# Changes to a minibinder against a STAS/SEC14 domain-containing protein

A loop tryptophan marks one edge of the site on this target, a STAS/SEC14 domain-containing protein from Gammaproteobacteria. Beside it lies a helix that mixes hydrophobic and positively charged side chains. Every structure and binding verdict here comes from computation, not experiment.

Target sequence: MTPNYDISQDDHNITWVVLHEPHSLDDLIEVVADVADNYPNRLRLYDMRKFTFNLSSEDVQAISEFGKIKFKNPGRIALLVKDKLSFGIMRIFEAHRSQAGIARIRVFWEDAEAINWLRQEAKDMDATD

Starting binder, 63 residues: MTEEERRMREARALFEEIARELKAEGMPLSKEEALKLAKYLTPLKKARQIVESFYRDGPEYFV

The two are predicted to dock like this:
């Protein structure tokens, strides 16, 4: 485990990925691979509120493509951000991933809202008509 | 419609959507911030066009 991120799973089967420091593309690829290999849960929360965004447009595209390859049966991914630029960049990321029809991704400012949205998917997956 | 025209339309629409969302949160984009964001959607020359058009033609999302 590196000091740059932490992965844990809560009582609601949400995988929490907390990014603590600026990351290179290679570091973020490692994060995605770690989650895919060790936490194949459908509900993921990426807490980026302490992350300083310094990736290029090409880097963001590369991470998006890698995630599409690693997750065969995605559920919901919540992205927590703290500033306007991060919000906008993650909304662009969301649009790219949603266009491919692989995972529902949504950007949030507050963890409580993200958790509620993720837990709504869990309820929907359990519901039977 | 050409592929380039379609991409530009989509980029403009997404940019405007994001700008509208940020305005609704009380966090409107400055012109400098708008340009930085638009560069993630399209090359710099076209990014400048999106931002300039947004200021010229759209509602005042920046105050």
């Amino acid at each position: 485990m590196t000091p740059n991120y932490d992965i844990s799973q809560d009582d609601h089967n949400i995988t929490w990925v907390v990014l603590h420091e600026p990351h290179s593309l290679d570091d973020l690829i490692e994060v995605v691979a770690d989650v895919a290999d060790n936490y194949p849960n459908r509900l993921r929360l990426y807490d980026m509120r302490k992350f300083t965004f310094n990736l290029s447009s090409e880097d963001v595209q590369a991470i998006s493509e890698f995630g599409k390859i690693k997750f065969k049966n995605p559920g919901r991914i919540a992205l927590l951000v703290k500033d306007k630029l991060s919000f906008g960049i993650m909304r662009i990321f969301e649009a790219h991933r949603s266009q491919a029809g692989i995972a529902r991704i949504r950007v949030f400012w507050e963890d409580a809202e993200a958790i509620n949205w993720l837990r709504q998917e869990a309820k929907d997956m359990d519901a039977t008509d | 419609m050409t592929e380039e025209e379609r991409r530009m339309r989509e980029a403009r629409a997404l940019f405007e959507e994001i700008a509208r969302e940020l305005k609704a949160e009380g966090m409107p984009l400055s012109k400098e911030e708008a340009l930085k964001l638009a560069k993630y959607l399209t090359p710099l020359k076209k990014a400048r066009q999106i931002v300039e058009s947004f200021y010229r033609d759209g509602p005042e999302y920046f105050v």

The binder's first helix lies against the target's Phe87, Gly88, Arg91, Ile92, Ala95 and Trp109. The following loop and second helix meet the target's Lys84, and that helix continues past Leu85 and Ile89 toward Leu55, Ser56 and Ser57. Each trial changes only the binder and is compared with the current lead, the best design up to that point.

## Trial 1: histidine in place of Gly58

This change is predicted to improve binding and is carried forward. Neither residue makes steady contact with the target from this loop position, so the interface does not explain the gain.

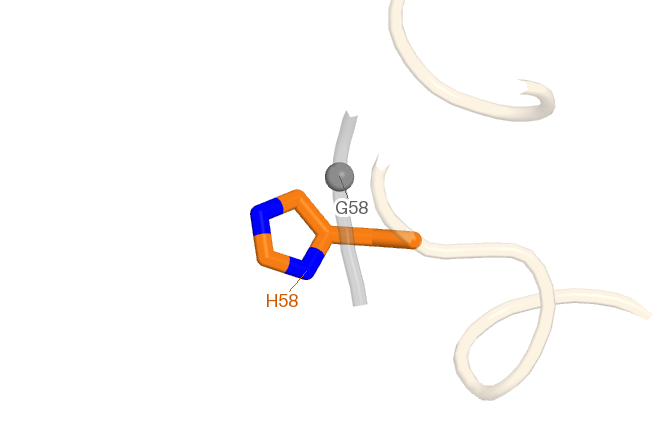
Histidine in place of Gly58, with no target residue near enough to draw; close-ups show old side chains in gray, new ones in orange and target residues in blue. Dashes in these pictures mark polar contacts in a single prediction; the description keeps to bonds found in a majority of the models.

## Trial 2: histidine in place of Tyr40

Predicted binding is about the same, and the lead stands. Tyr40, in the second helix, hydrogen bonds to the target's Leu55 backbone and, through its own backbone, to Ser57. It also rests against the target's Ser56, Ser57, Val60 and Ile89. The smaller histidine gives up the hydrogen bonds and Val60, which suggests that the remaining ring packing is enough here.

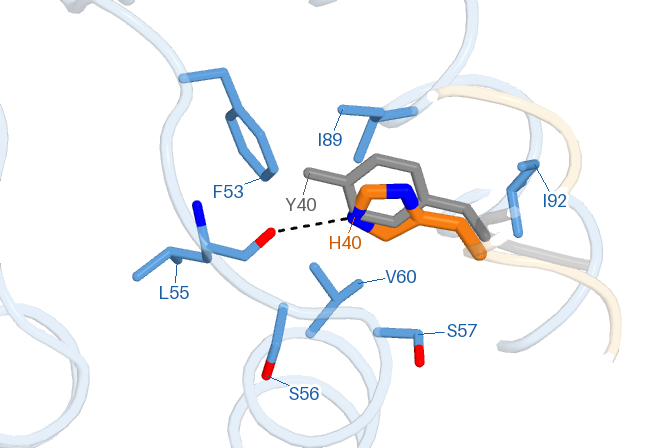
Histidine in place of Tyr40, near target residues including Leu55, Ser56, Ser57, Val60 and Ile89.

## Trial 3: glutamate in place of Ser53

The change leaves predicted binding essentially level and is not kept. This third-helix position has no lasting target contact before or after, so the added charge has no evident partner.

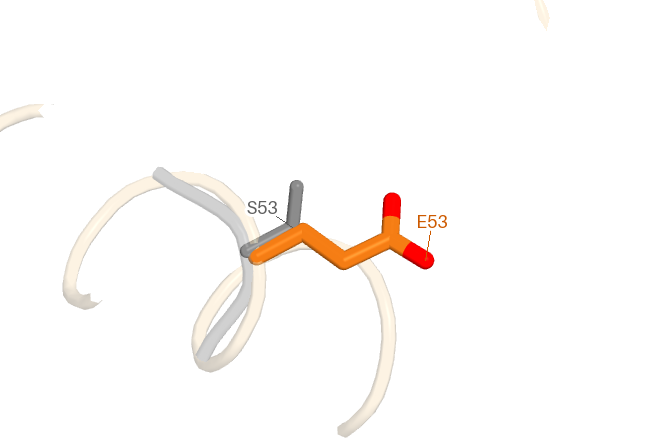
Glutamate in place of Ser53, with no target residue close enough to show.

## Trial 4: histidine in place of Tyr40, glutamate in place of Arg48, lysine in place of Tyr55

Together these are predicted to impair binding, and they are dropped. His40 keeps the hydrogen bond to the target's Leu55 and the packing on Ile89, but loses Ser56, Ser57 and Val60. The binder's Leu37 also leaves Ile89. Since histidine alone is tolerated, the third-helix changes may disturb the second helix indirectly, although neither makes steady target contact.

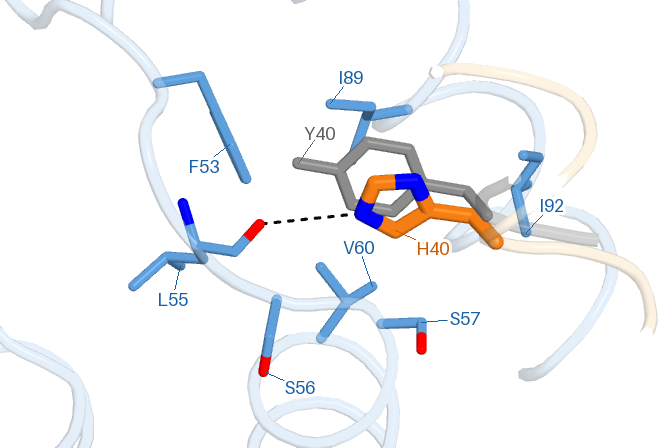
Histidine in place of Tyr40, with nearby target residues including Leu55 and Ile89.

## Trial 5: lysine in place of Pro28, valine in place of Leu37, histidine in place of Tyr40

This combination is predicted to improve binding and becomes the current lead. In the loop, Lys28 preserves the backbone hydrogen bond to the target's Lys84. In the second helix, Val37 keeps the target's Gly88 but releases Ile89 and Ile92.

Compared with tyrosine, His40 loses the target's Val60 and the hydrogen bond to Ser57, keeps the rest and reaches Ile92. The binder's Glu33 gains contact with the target's Leu85. Smaller side chains may let the helix settle differently, but no single change can be credited.

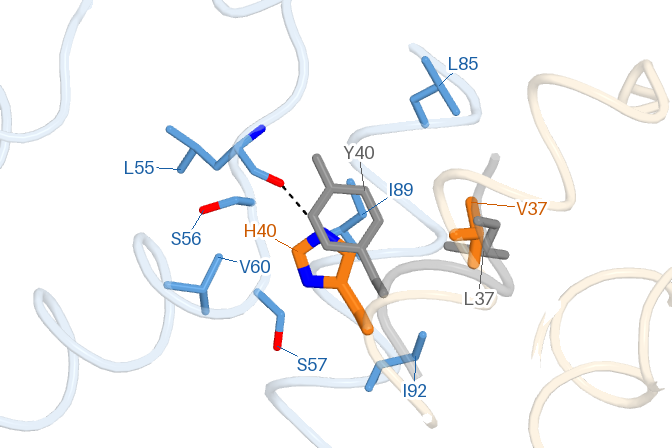
Histidine in place of Tyr40 and valine in place of Leu37, near the target's Leu55, Leu85, Ile89 and Ile92.

## Trial 6: tyrosine in place of Leu14, alanine in place of Glu33, arginine in place of Lys36

The set is predicted to impair binding severely and is discarded. The model cannot place this variant reliably. In the lead, first-helix Leu14 covers the target's Ile92 and Ala95, while second-helix Glu33 forms a salt bridge with Lys84 and joins Lys36 against Leu85. Alanine cannot supply that charge pair, and tyrosine may be too bulky, but the causes are not separable.

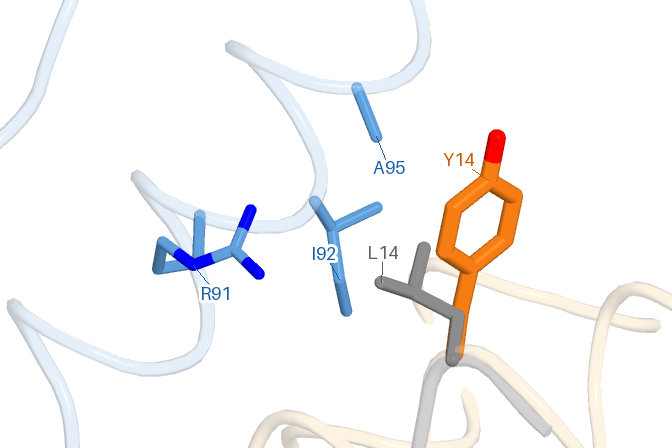
Tyrosine in place of Leu14, overlaid on the lead's pose beside the target's Arg91, Ile92 and Ala95.

## Trial 7: asparagine in place of Val63

Predicted binding hardly moves, so valine stays. Either version of the binder's last residue only grazes the target's Lys84, probably too lightly for polarity to matter.

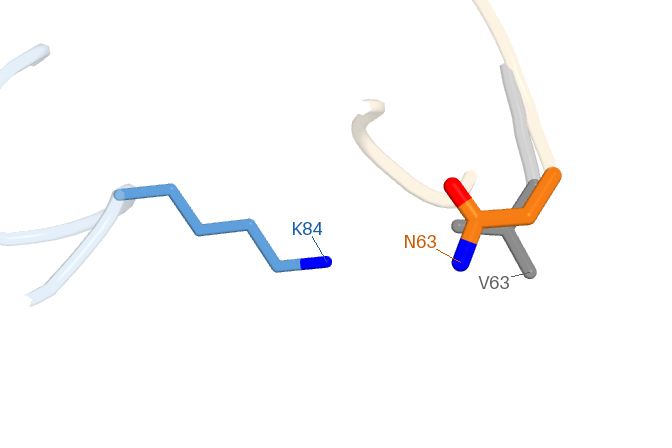
Asparagine in place of Val63, near the target's Lys84.

## Trial 8: valine in place of Glu25, methionine in place of Leu29, leucine in place of Lys39

These changes are predicted to improve binding, and all enter the lead. The partners stay the same: first-helix position 25 meets the target's Trp109, loop position 29 meets Lys84, and second-helix position 39 brushes Ser57. Replacing charged side chains with hydrophobic ones may suit the rim of the site, but the contacts do not identify the source of the gain.

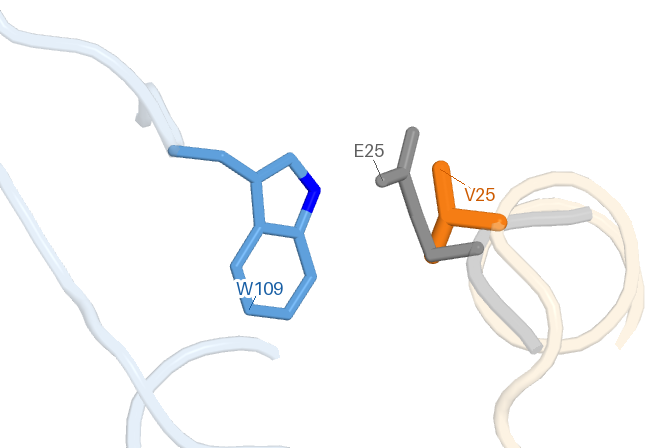
Valine in place of Glu25, beside the target's Trp109.

## Trial 9: glutamate in place of Val25, isoleucine in place of Thr42, leucine in place of Tyr61

No clear difference in binding is predicted, and the lead is retained. Glu25 lies against the target's Trp109 as valine does, and loop positions 42 and 61 make no steady contact. Valine alone therefore seems unlikely to explain the previous gain.

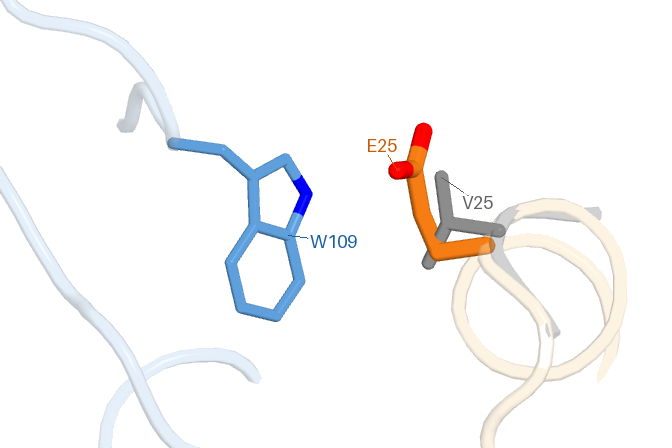
Glutamate in place of Val25, next to the target's Trp109.

## Trial 10: glutamate in place of Leu14

Glutamate is predicted to impair binding and is set aside. It trades packing on the target's Ile92 and Ala95 for a hydrogen bond to His96, and the binder's His40 also loses Ile92. A polar bond apparently does not repay uncovering this hydrophobic patch.

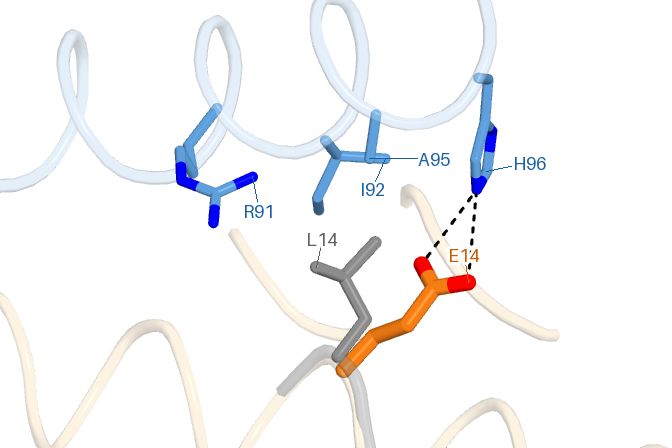
Glutamate in place of Leu14, with the target's Arg91, Ile92, Ala95 and His96.

## Trial 11: isoleucine in place of Leu14, alanine in place of Leu22, glycine in place of Glu33

Predicted binding falls sharply, so the lead holds. No dependable bound arrangement emerges. In the lead, first-helix Leu22 spans the target's Lys84, Phe87 and Trp109, which alanine is probably too short to do. Glycine cannot form the salt bridge to Lys84 and tends to weaken helices, while isoleucine alters the shape facing Ile92. Any of these could contribute.

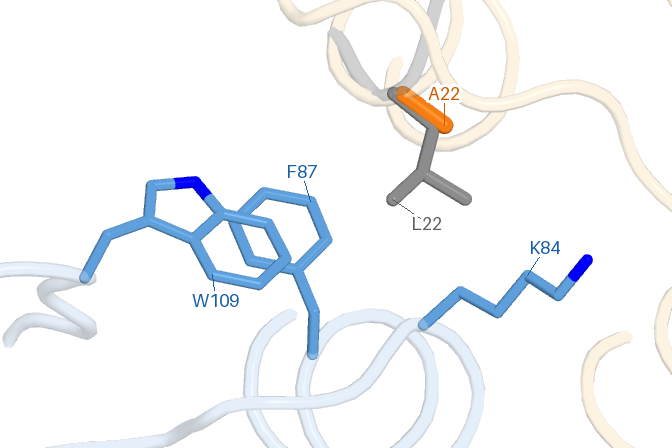
Alanine in place of Leu22, superimposed on the lead's pose with the target's Lys84, Phe87 and Trp109.

## Trial 12: histidine in place of Glu17, aspartate in place of Glu33, tryptophan in place of Leu41

This trio is predicted to impair binding greatly and is not adopted. Its position on the target is uncertain, so the explanations are tentative. Histidine lacks the negative charge that first-helix Glu17 offers the target's Arg91. Aspartate has less reach toward Lys84, and tryptophan may crowd Ile92, which second-helix Leu41 normally touches.

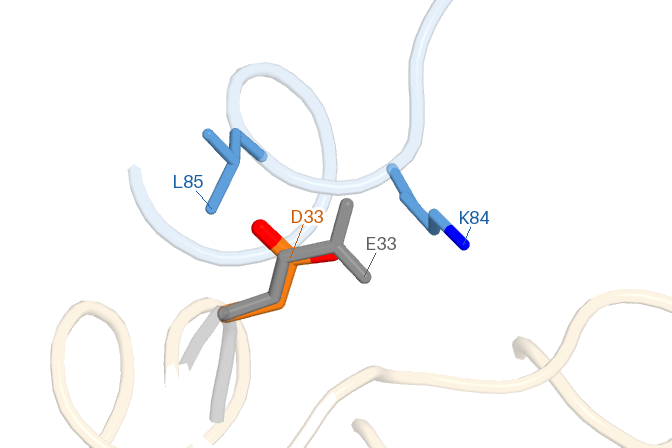
Aspartate in place of Glu33, laid over the lead's pose near the target's Lys84 and Leu85.

## Trial 13: leucine in place of Ala19, glutamate in place of Val25, glutamate in place of Arg48

Binding is predicted to stay roughly unchanged, and nothing is carried forward. Helical positions 19 and 48 have no steady target partner. Glu25 again meets the target's Trp109, perhaps through the nonpolar part of its side chain.

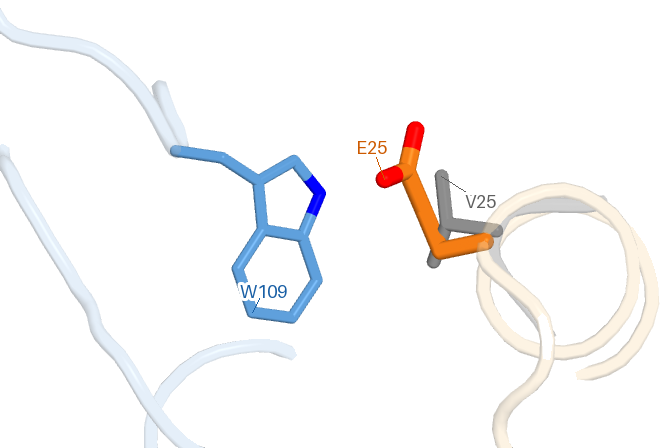
Glutamate in place of Val25, alongside the target's Trp109.

## Trial 14: proline in place of Glu21

On its own, proline is predicted to impair binding heavily, so Glu21 remains. Packing on the target's Phe87 survives, but the salt bridge to Arg91 disappears. The binder's Glu17 also loses its bridge to Arg91, and Val25 leaves the target's Trp109, while Met27 picks up Asp83. Proline lacks a backbone hydrogen bond donor, so the wider losses probably reflect a distorted first helix as well as the missing charge.

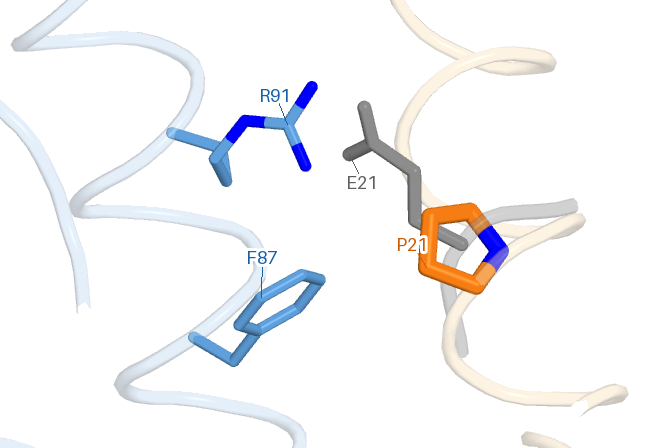
Proline in place of Glu21, by the target's Phe87 and Arg91.

## Trial 15: valine in place of Leu22, tyrosine in place of Val25, glutamate in place of Lys28

A large loss of binding is predicted, and the lead is unchanged. Val22 keeps the target's Lys84 and Phe87 but falls short of Trp109. Tyr25 meets Trp109 and adds a hydrogen bond to the target's Glu110, while Glu28 retains the backbone bond to Lys84. The binder's His40 loses the target's Ile92. Poorer filling at position 22 is a plausible cause, though it is not isolated.

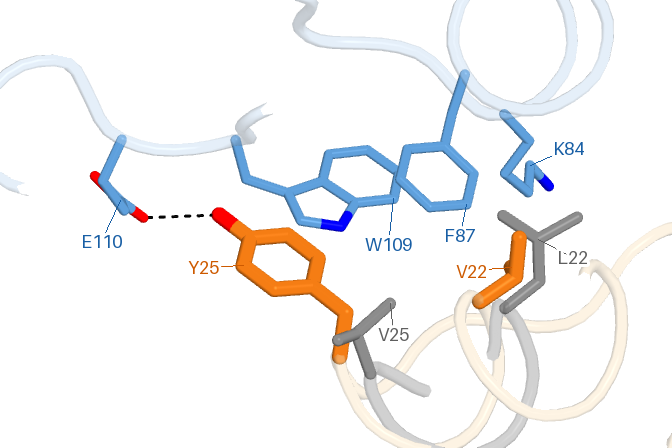
Valine in place of Leu22 and tyrosine in place of Val25, with the target's Lys84, Phe87, Trp109 and Glu110.

## Trial 16: tyrosine in place of Leu14, arginine in place of Glu17, isoleucine in place of Val25

These changes are predicted to impair binding substantially and are left behind. Tyr14 still covers the target's Ile92 and Ala95, and Ile25 still meets Trp109. Arg17, however, replaces a salt bridge with a positive charge close to the target's Arg91. Repulsion is the likeliest explanation, although tyrosine's bulk may contribute.

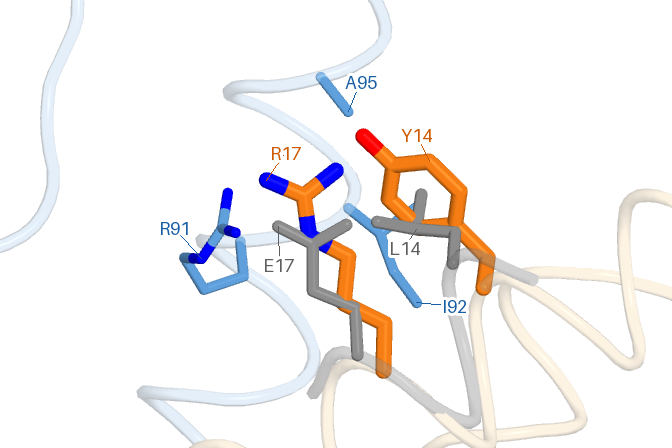
Tyrosine in place of Leu14 and arginine in place of Glu17, near the target's Arg91, Ile92 and Ala95.

## Trial 17: valine in place of Leu14

Valine is predicted to impair binding, so leucine stays. The shorter side chain loses the target's Ala95 and only skims Ile92. Taken with the glutamate result, this suggests that the position needs both hydrophobicity and reach.

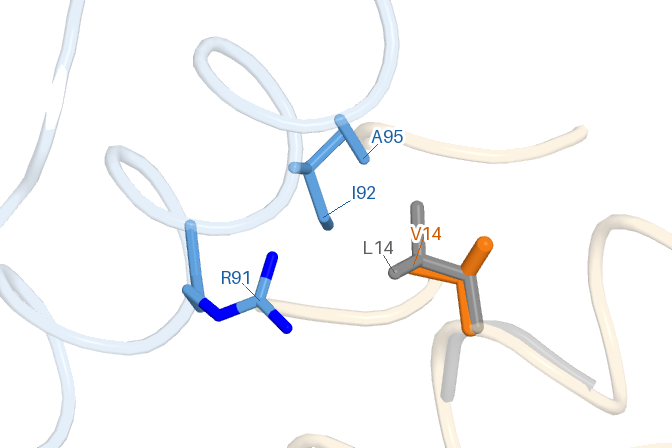
Valine in place of Leu14, beside the target's Arg91, Ile92 and Ala95.

## Trial 18: tyrosine in place of Ile18, aspartate in place of Lys28, arginine in place of His40

Predicted binding is far weaker, and the changes are not kept. The model finds no convincing placement. In the lead, first-helix Ile18 fits against the target's Phe87, Gly88, Arg91 and Ile92, where tyrosine may be too large. Arginine replaces the compact ring near the target's Leu55 and Ile89 with a long, charged chain. Position 28 binds through its backbone, making aspartate a less obvious suspect.

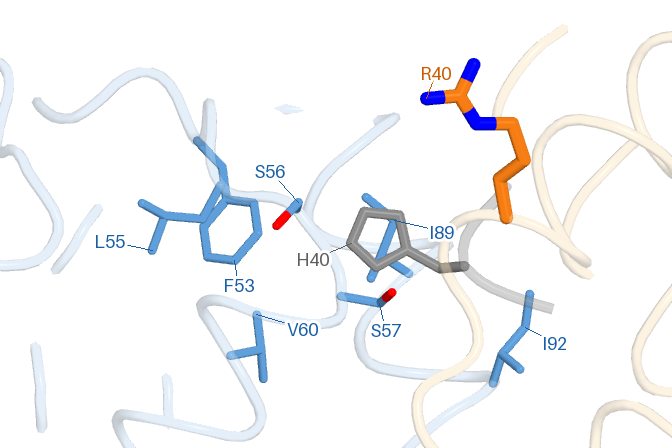
Arginine in place of His40, near target residues including Leu55, Ser56, Ser57, Ile89 and Ile92.

## The resulting design

The best design is the lead from trial 8, carrying Val25, Lys28, Met29, Val37, Leu39, His40 and His58. It is predicted to bind far better than the start, and its interface is modelled with confidence.

Final binder: MTEEERRMREARALFEEIARELKAVGMKMSKEEALKVALHLTPLKKARQIVESFYRDHPEYFV

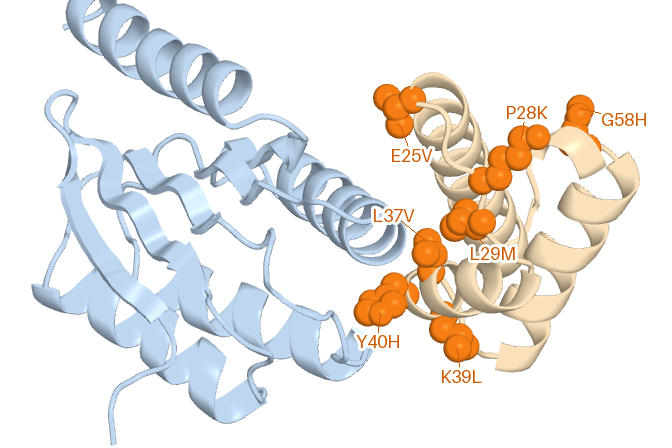
The whole final complex, with the target in pale blue, the binder in pale orange and side chains that differ from the start as orange spheres.

## What this target wants from a binder

The predictions favor an unbroken first helix with well-fitted aliphatic side chains. Leu14 covers the target's Ile92 and Ala95, Ile18 lies over Phe87 and Gly88, and Leu22 spans Lys84, Phe87 and Trp109. Support is most direct for Leu14, since the others change only in combinations.

They also favor acidic partners for the target's positive charges: Glu17 and Glu21 for Arg91, and Glu33 for Lys84. Every variant altering one of these is predicted to bind much worse, though other changes or likely helix distortion cloud each case.

The binder's loop supplies a backbone hydrogen bond from position 28 to the target's Lys84. In the second helix, the favored arrangement has compact Val37 over the target's Gly88, a ring at position 40 between Leu55 and Ile89, and Leu41 against Ile92. Position 25 accepts valine or glutamate beside the target's Trp109.

The predictions argue against valine or glutamate at position 14 and proline at position 21. More tentatively, they discourage a positive charge facing the target's Arg91, a shorter side chain at position 22 and large aromatics at positions 14, 18 or 41.